A lone histidine sits at the end of a helix, among the nonpolar and charged side chains of one surface of 2-amino-4-hydroxy-6-hydroxymethyldihydropteridine pyrophosphokinase. This folate-pathway enzyme, from an unclassified Porphyromonas, is the target for an 85-residue minibinder.

Target sequence, possibly one domain of the protein: MTLRANGIHWMVLTIGSNTDAPRHVAYVERALGEHFSVCKATQPVQTAPIDFPYASADFTNIVLVAKTTLSQNEVYTILKQLETDCGRTPQSRQIHPELVPMDLDLIVWDGEVCKPRDLTRPYVQSGLAALGVEITDEH

Starting binder: MKGLSELDERERKLFEELRKAMRKRYDELVKEYSDADDPEVIRSVFLRAFIEVHPEFVKKGLNKLSHGDLYRLVWEAFLEYRRRR

Computed backbone of the complex, before any changes:
């Protein structure tokens, strides 16, 4: 199947890091802008860990809206590769689960909520509001 | 961020081969799009070509650069060629 120009997809992504965050966030912001068309992004915010079962440093979080003609699976592949670039691997998750150098998530794809729990998080809601983005969750 | 100066002679040859392979694959893929001059189409087609093409070069030894740095360098080189035609 071949994509055409009218197959432009809108998505909401989130960035999270609690380890060497200034370096990893800067790397990923640049990489995301090179891979996708980033339309809007929040300023970085510091948040206490949410639903995180380990004692850890606070997270730096960003919410962003982007466009692509890639498939959803191709986007997941890219996000995983960028996480790996920052040192998040299956091994690091086993050895140092409290250290999250980079966590990239696809929250919304073409208006459909991919991660309902993540969407309810205060920083995501505040970020979407700051960006002027309204997401209707069907429940 | 890492640049081309981090590559030895063999790796630089692989990088040049990757650039050529990318141009060829891009030219094949972009023919399937009606809006070839749309910046969003250009970006997405190039990225799709990169996903297909670059893994073989990493296996051959072009692996000192992160995925993101390699993509950036190949993308920047592609944009330069487009400006010069």
């Amino acid at each position: 199947m071949t994509l055409r120009a009218n197959g432009i997809h809108w998505m909401v992504l989130t960035i999270g890091s609690n380890t060497d965050a200034p370096r990893h966030v800067a790397y990923v912001e640049r990489a995301l802008g090179e891979h996708f068309s980033v339309c809007k992004a929040t300023q970085p915010v510091q948040t206490a860990p949410i639903d995180f079962p380990y004692a850890s440093a606070d997270f730096t979080n960003i919410v962003l809206v982007a466009k692509t003609t890639l498939s959803q699976n191709e986007v997941y592949t890219i996000l995983k590769q960028l996480e790996t670039d920052c040192g998040r691997t299956p091994q690091s998750r086993q050895i140092h689960p409290e250290l999250v150098p980079m966590d990239l998530d696809l929250i919304v794809w073409d208006g459909e909520v991919c991660k309902p729990r993540d969407l309810t998080r205060p920083y995501v809601q505040s970020g979407l509001a700051a960006l002027g983005v309204e997401i209707t969750d069907e429940h | 961020m890492k640049g081309l100066s981090e590559l030895d002679e063999r790796e630089r040859k692989l990088f040049e081969e990757l650039r050529k392979a990318m141009r060829k694959r891009y030219d094949e893929l972009v023919k399937e799009y009606s809006d070839a001059d749309d910046p969003e189409v250009i970006r997405s087609v190039f990225l799709r070509a990169f996903i297909e093409v670059h893994p073989e070069f990493v296996k051959k030894g072009l692996n000192k650069l992160s995925h993101g740095d390699l993509y950036r360098l190949v993308w920047e080189a592609f944009l330069e060629y487009r400006r010069r035609r």

Every structure and every change in binding described here comes from computer prediction, with nothing measured at the bench. Each trial mutates the best binder so far, called the incumbent, and is compared with it. The first incumbent is the starting binder, which the model cannot place reliably on the target.

## Trial 1

What does Y33L+R48I do, in a binder loop and helix 2? It is predicted to be harmful. Both replacements trade hydrogen-bonding groups for plain hydrocarbon, but neither version docks convincingly, so there are no contacts to explain the result.

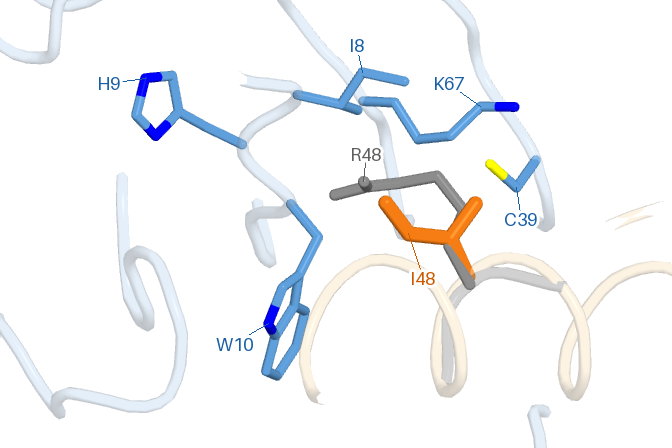
R48I, with the old binder overlaid on the new pose near target I8, W10 and K67; close-ups show old side chains in gray, new ones in orange and the target in blue. In every panel, a dashed line is a polar contact in that particular model; the text counts only contacts that most of the models share.

## Trial 2

How does Y71A, in helix 3, fare? Predicted affinity falls. An aromatic ring shrinks to a methyl group, which may remove useful packing surface, though the binder's placement remains too uncertain to tell.

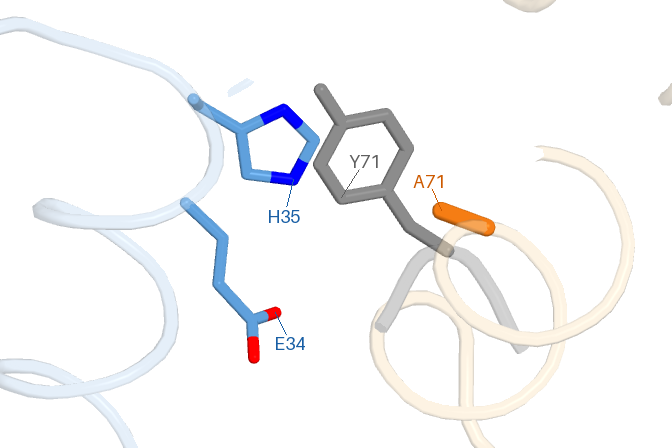
Y71A beside target E34 and H35.

## Trial 3

What follows from R43K, in helix 2? The modelled interaction gets much stronger, and this variant becomes the incumbent. The binder now has a well-defined position. Its K43 hydrogen-bonds to the backbone of target G33 and F36 and lies against target E34, H35 and F36.

Both side chains are positive, so shape is the likely difference. Lysine's compact amino group may fit among the backbone carbonyls at this helix end better than arginine's broad, flat tip.

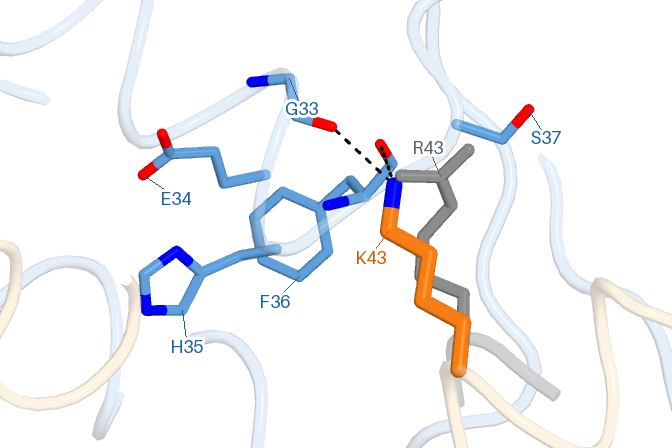
R43K with target G33, E34, H35, F36 and S37.

## Trial 4

What about Y33F+Y71P+R72Y, in the loop and helix 3? The set is predicted to destabilize the complex severely, and the defined pose is lost. In the incumbent, binder Y33 hydrogen-bonds to target R4, binder Y71 rests on target E34 and H35, and binder R72 touches target E34 near the like-charged target R30. Proline is a plausible culprit, since it removes a ring and disrupts helices, but its effect is not isolated.

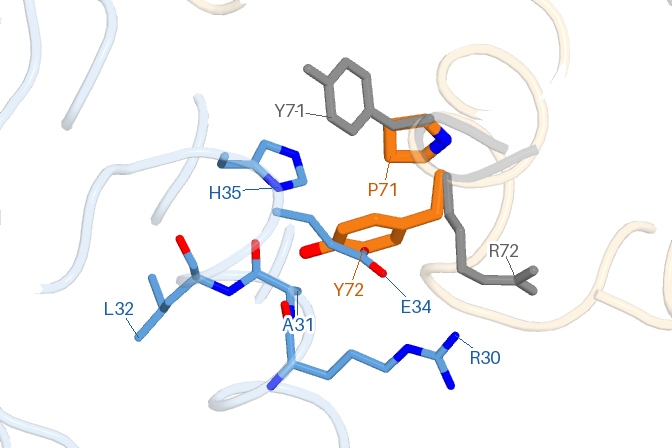
Y71P and R72Y, overlaid on the earlier pose near target R30, E34 and H35.

## Trial 5

How does the loop mutation S34E affect the complex? The modelled interaction gets weaker. The serine grazes target L3 and R4, while the glutamate grazes only L3. Elsewhere, binder I51 gains packing on target L70, and binder K43 loses its packing on target H35. The cost may come from this shift, since the new charge itself finds no partner.

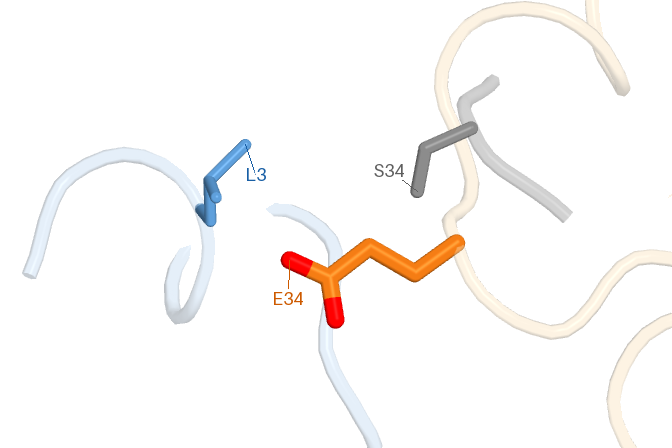
S34E near target L3.

## Trial 6

What happens with K31R+E40Y+K43Y, across helices 1 and 2? Predicted affinity drops steeply, leaving no reliable pose. Binder K31 only brushes target L3, but binder E40 hydrogen-bonds to target S37, and binder K43 holds the target backbone. Tyrosine cannot mimic lysine's charged tip, although any of the three mutations could contribute.

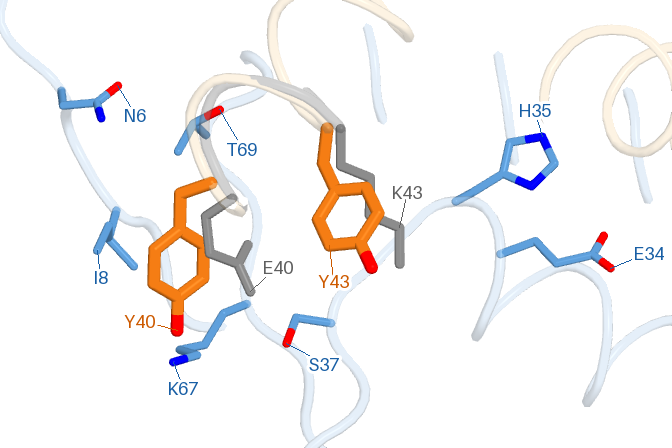
K43Y and E40Y, overlaid on the earlier pose near target E34, H35, S37 and K67.

## Trial 7

What is the effect of Y33N+S44M, in the loop and helix 2? The pair is predicted to be very harmful, and the model no longer settles on a placement. Asparagine lacks the ring that binder Y33 lays against target R4. Methionine lacks the hydroxyl that binder S44 offers target T69, and it may also be too long for that spot.

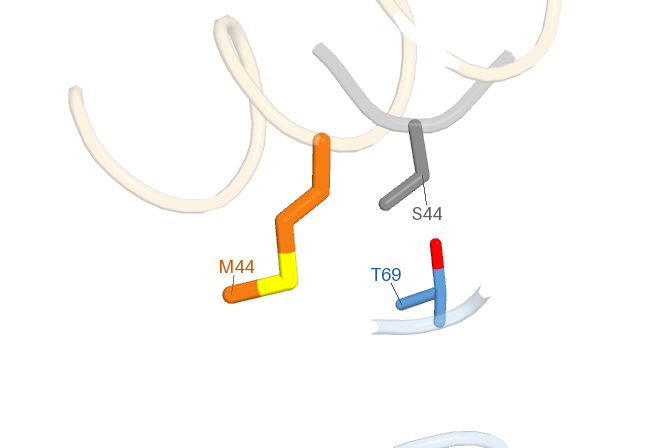
S44M beside target T69.

## Trial 8

How does L47A, in helix 2, compare with the incumbent? It is predicted to destabilize the complex. The leucine reaches target H35, L70 and I78, whereas alanine reaches only L70, probably leaving a largely nonpolar patch underfilled. Binder E40 and S44 pick up contacts around target K67, T68 and L70, but binder E32 loses its packing on target R4, and binder H67 loses a hydrogen bond to target D85.

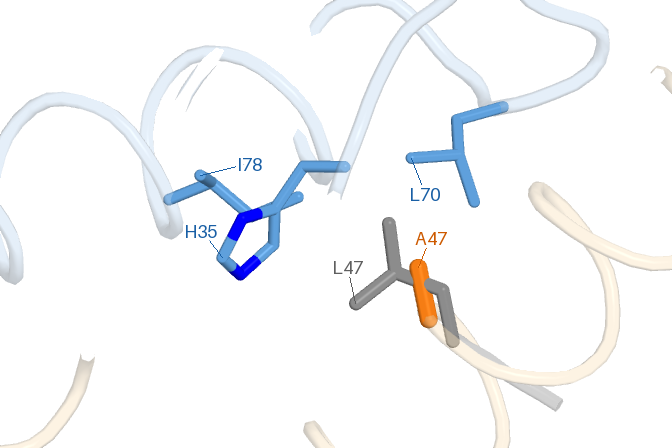
L47A with target H35, L70 and I78.

## Trial 9

What does V41Q+L47N do to helix 2's face? The modelled interaction gets far weaker, with no dependable pose. Binder V41, which leans on target N6, and binder L47 both become polar amides. Burying an amide against target L70 and I78 would cost it its hydrogen bonds to water, a likely but unseparated part of the penalty.

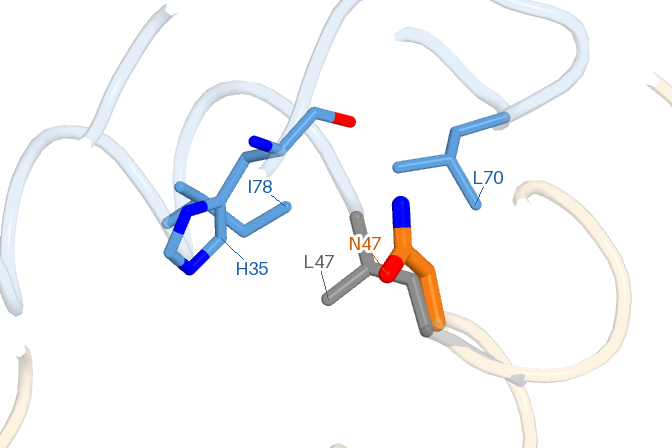
L47N, overlaid on the earlier pose near target H35, L70 and I78.

## Trial 10

What comes of M1D, at the binder's amino terminus? Predicted affinity falls. Methionine lies against target R30, while aspartate makes no lasting contact despite its complementary charge. The contacts from binder E32 to target R4 and binder H67 to target D85 also loosen. A long, flexible side chain seems to serve better here than a short acid.

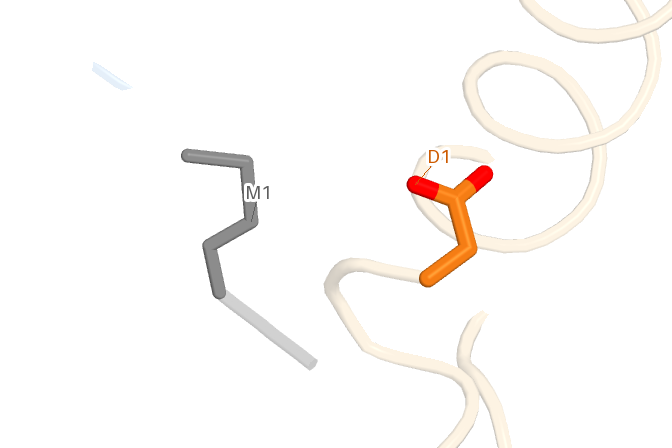
M1D, with the old binder overlaid on the new pose and no target residue close enough to draw.

## Trial 11

How does helix 3 take H67R+E76D? The pair is predicted to be severely destabilizing, and the docking becomes uncertain. Binder H67 sits against target Q81 and hydrogen-bonds to target D85, while binder E76 has no steady partner. Arginine may fit poorly where a ring sat, even with an acid nearby. Aspartate may also weaken the helix.

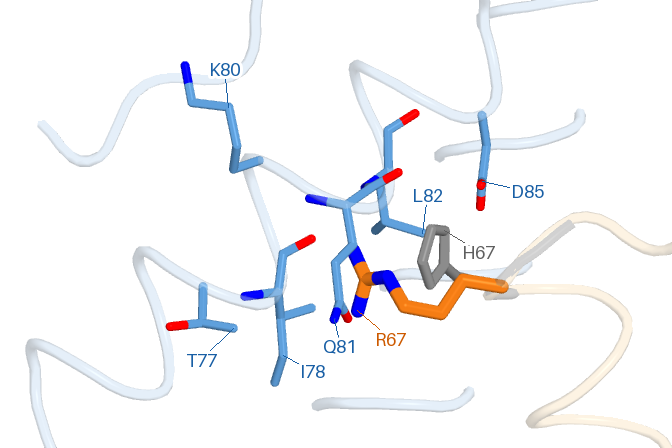
H67R, overlaid on the earlier pose near target I78, Q81, L82 and D85.

## Trial 12

What results from E32D+Y33F, where helix 1 meets the loop? The modelled interaction gets weaker. Both original residues hydrogen-bond to target R4, with binder E32 doing so backbone to backbone. Afterwards, the aspartate only skims target T2 through A5, and the phenylalanine rests on target A5.

Further away, binder H67 trades a hydrogen bond with target D85 for bonds with target H35 and Q81, and binder I51 leaves target E74. The loss could be local or spread across the interface.

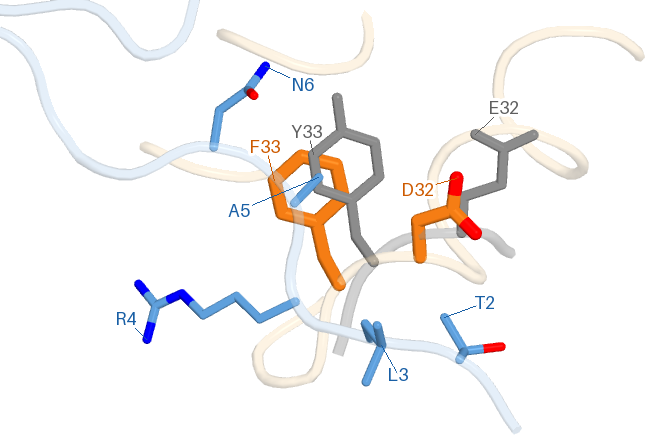
Y33F and E32D beside target T2 through N6.

## Trial 13

What does K31R+E40Y do when binder K43 is retained? Predicted affinity again plunges, and the pose dissolves, so the loss in trial 6 does not require K43Y. Since binder K31 hardly meets the target, suspicion falls on the bulky tyrosine replacing the glutamate beside target S37. That remains an inference, as the two are not tested apart.

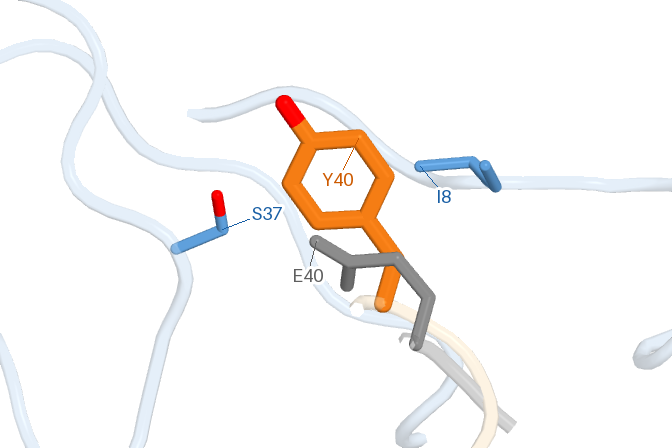
E40Y near target I8 and S37.

## Trial 14

How does E32K+Y33F+R72Y turn out? It is predicted to be very harmful, and no clear placement survives. The mutations put a positive charge near target R4, remove the hydroxyl that bonds to it, and set a ring beside target E34. Any relief of repulsion between binder R72 and target R30 is apparently insufficient.

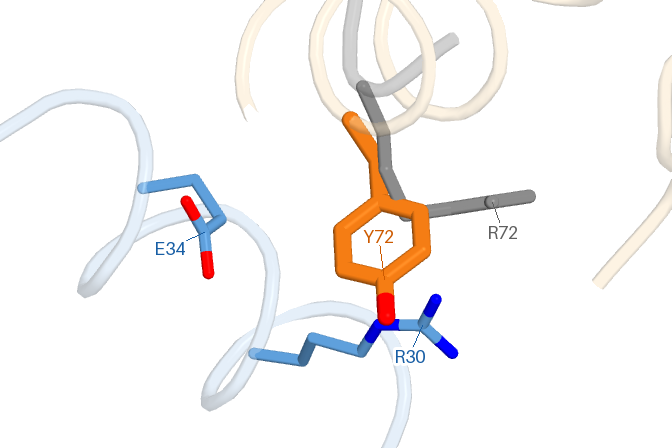
R72Y with target R30 and E34.

## Trial 15

What is the outcome of E32M+Y33A+L47Q? The modelled interaction gets much weaker, and its geometry becomes unreliable. Both side chains facing target R4 lose their polar groups, and an amide again faces target L70 and I78. This agrees with trial 9 in suggesting that binder position 47 dislikes polarity, though both trials include other mutations.

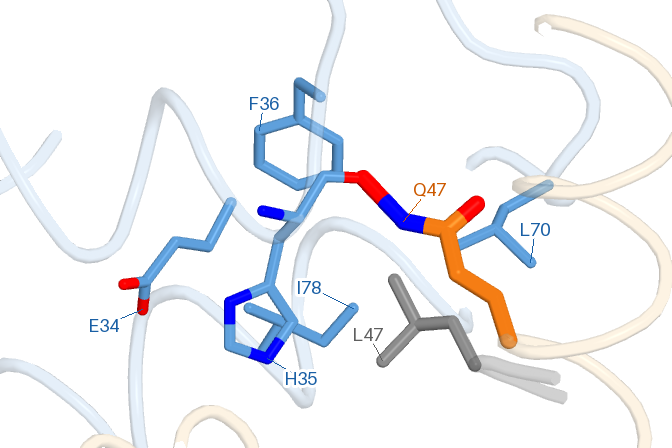
L47Q with target H35, F36, L70 and I78.

## Trial 16

What does E52R+S66T+H67Y bring, from helix 2 through a loop to helix 3? Predicted affinity rises sharply, and the variant takes over as the incumbent. Binder Y67 keeps the histidine's packing on target Q81 and its backbone bond to target D85. It also packs against target H35, I78 and L82 and hydrogen-bonds to H35.

Binder T66 preserves the serine's bond to target Y27 and its packing on target D85. Binder R52 just reaches target E74, where the glutamate had no steady contact. Packing by binder E32 on target R4 and binder K43 on target H35 is lost. The tyrosine's greater reach is the most visible gain, but the credit belongs to the set.

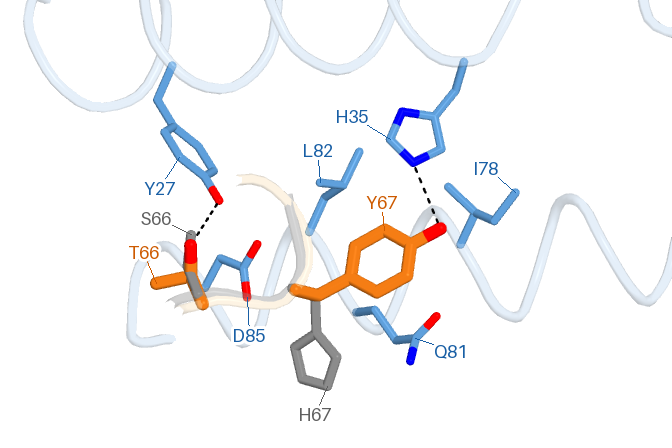
H67Y and S66T among target Y27, H35, I78, Q81, L82 and D85.

## Trial 17

What follows from E40V+W75F, in helices 2 and 3? The pair is predicted to stabilize the complex and is carried forward. The glutamate by now only brushes target S37, whereas valine nestles against target I8, K67 and T68. A compact nonpolar group may fit where trial 13's tyrosine could not.

Binder F75 lies on target E34, which the tryptophan did not steadily reach. Binder Y33 now packs on and hydrogen-bonds to target T69, and binder K43 gains packing on target F36. Either mutation may account for the improvement.

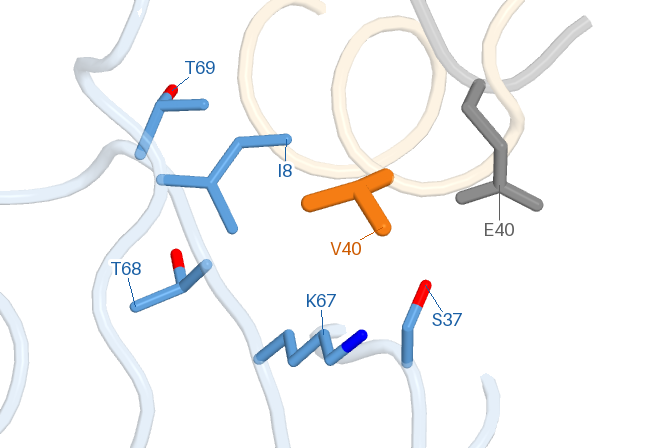
E40V with target I8, S37, K67, T68 and T69.

## Trial 18

How does E32Q, in helix 1, compare? It is predicted to be harmless but no help, so the incumbent stays. The glutamate now scarcely meets target R4, and glutamine has no regular contact. Charge at this position appears to matter little in the present pose.

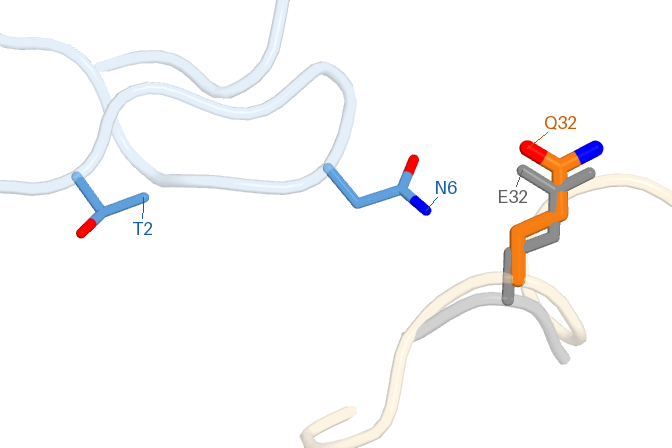
E32Q near target T2 and N6.

## Trial 19

What does Y33F+L47A do in this background? The modelled interaction gets stronger, and both mutations are kept. Binder F33 still rests on target T69, without the hydrogen bond. The leucine packed on target H35, F36, L70 and I78, while alanine only grazes H35, L70 and I78. Binder S44 gains packing on target L70, and binder R48 and I51 on target E74, although binder K43 loses its packing on target F36.

L47A alone is predicted to be harmful in trial 8. Perhaps, with binder Y67 now covering target H35, a smaller residue lets helix 2 settle closer. The contribution of Y33F cannot be separated.

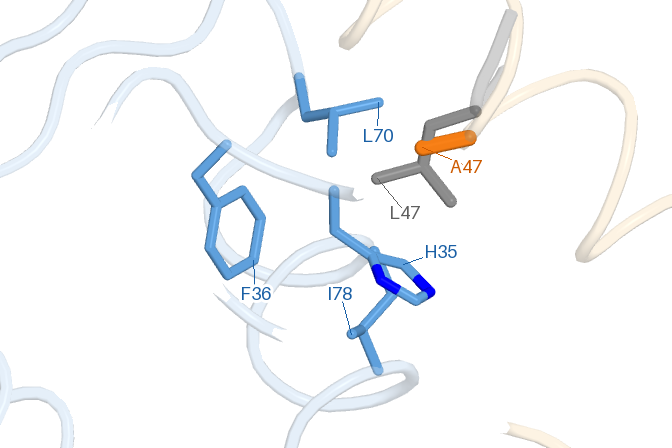
L47A with target H35, F36, L70 and I78.

## What the target wants

The best design overall comes from trial 19 and carries Y33F+E40V+R43K+L47A+E52R+S66T+H67Y+W75F. Its predicted interface is well defined, and its modelled interaction is far stronger than the starting binder's.

Final binder: MKGLSELDERERKLFEELRKAMRKRYDELVKEFSDADDPVVIKSVFARAFIRVHPEFVKKGLNKLTYGDLYRLVFEAFLEYRRRR

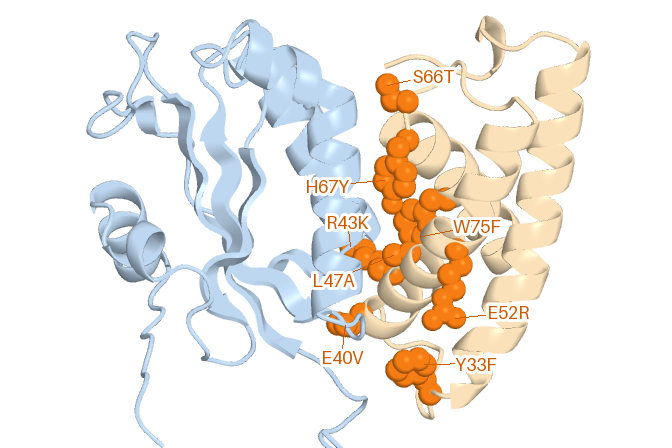
The final complex, with the target in pale blue, the binder in pale orange and side chains that differ from the start as orange spheres.

On binder helix 2, the predictions favor lysine at 43 for the backbone of target G33 and F36, the clearest gain from a single mutation. They also favor a compact nonpolar residue at 40 against target I8, and a small hydroxyl at 44 for target T68 and T69. Binder R48 and R52 form salt bridges with target E74, while binder I51 covers target E74 and I78. Position 47 appears to need a nonpolar side chain, sized to suit its neighbors.

Around binder helix 3, the favored design uses tyrosine at 67 to span target H35, Q81 and L82. Binder T66 and the backbone of binder Y67 and G68 supply hydrogen bonds to target Y27 and D85. Rings at binder 71 and 75 cover target E34. At the edges, binder F33 rests on target T69 and binder M1 on target R30.

The predictions disfavor acids at binder positions 1 and 34, and alanine at 71. With less certainty, because they appear only in combinations, they argue against tyrosine at 40 or 72, methionine at 44, amides at 47, arginine at 67 and proline at 71.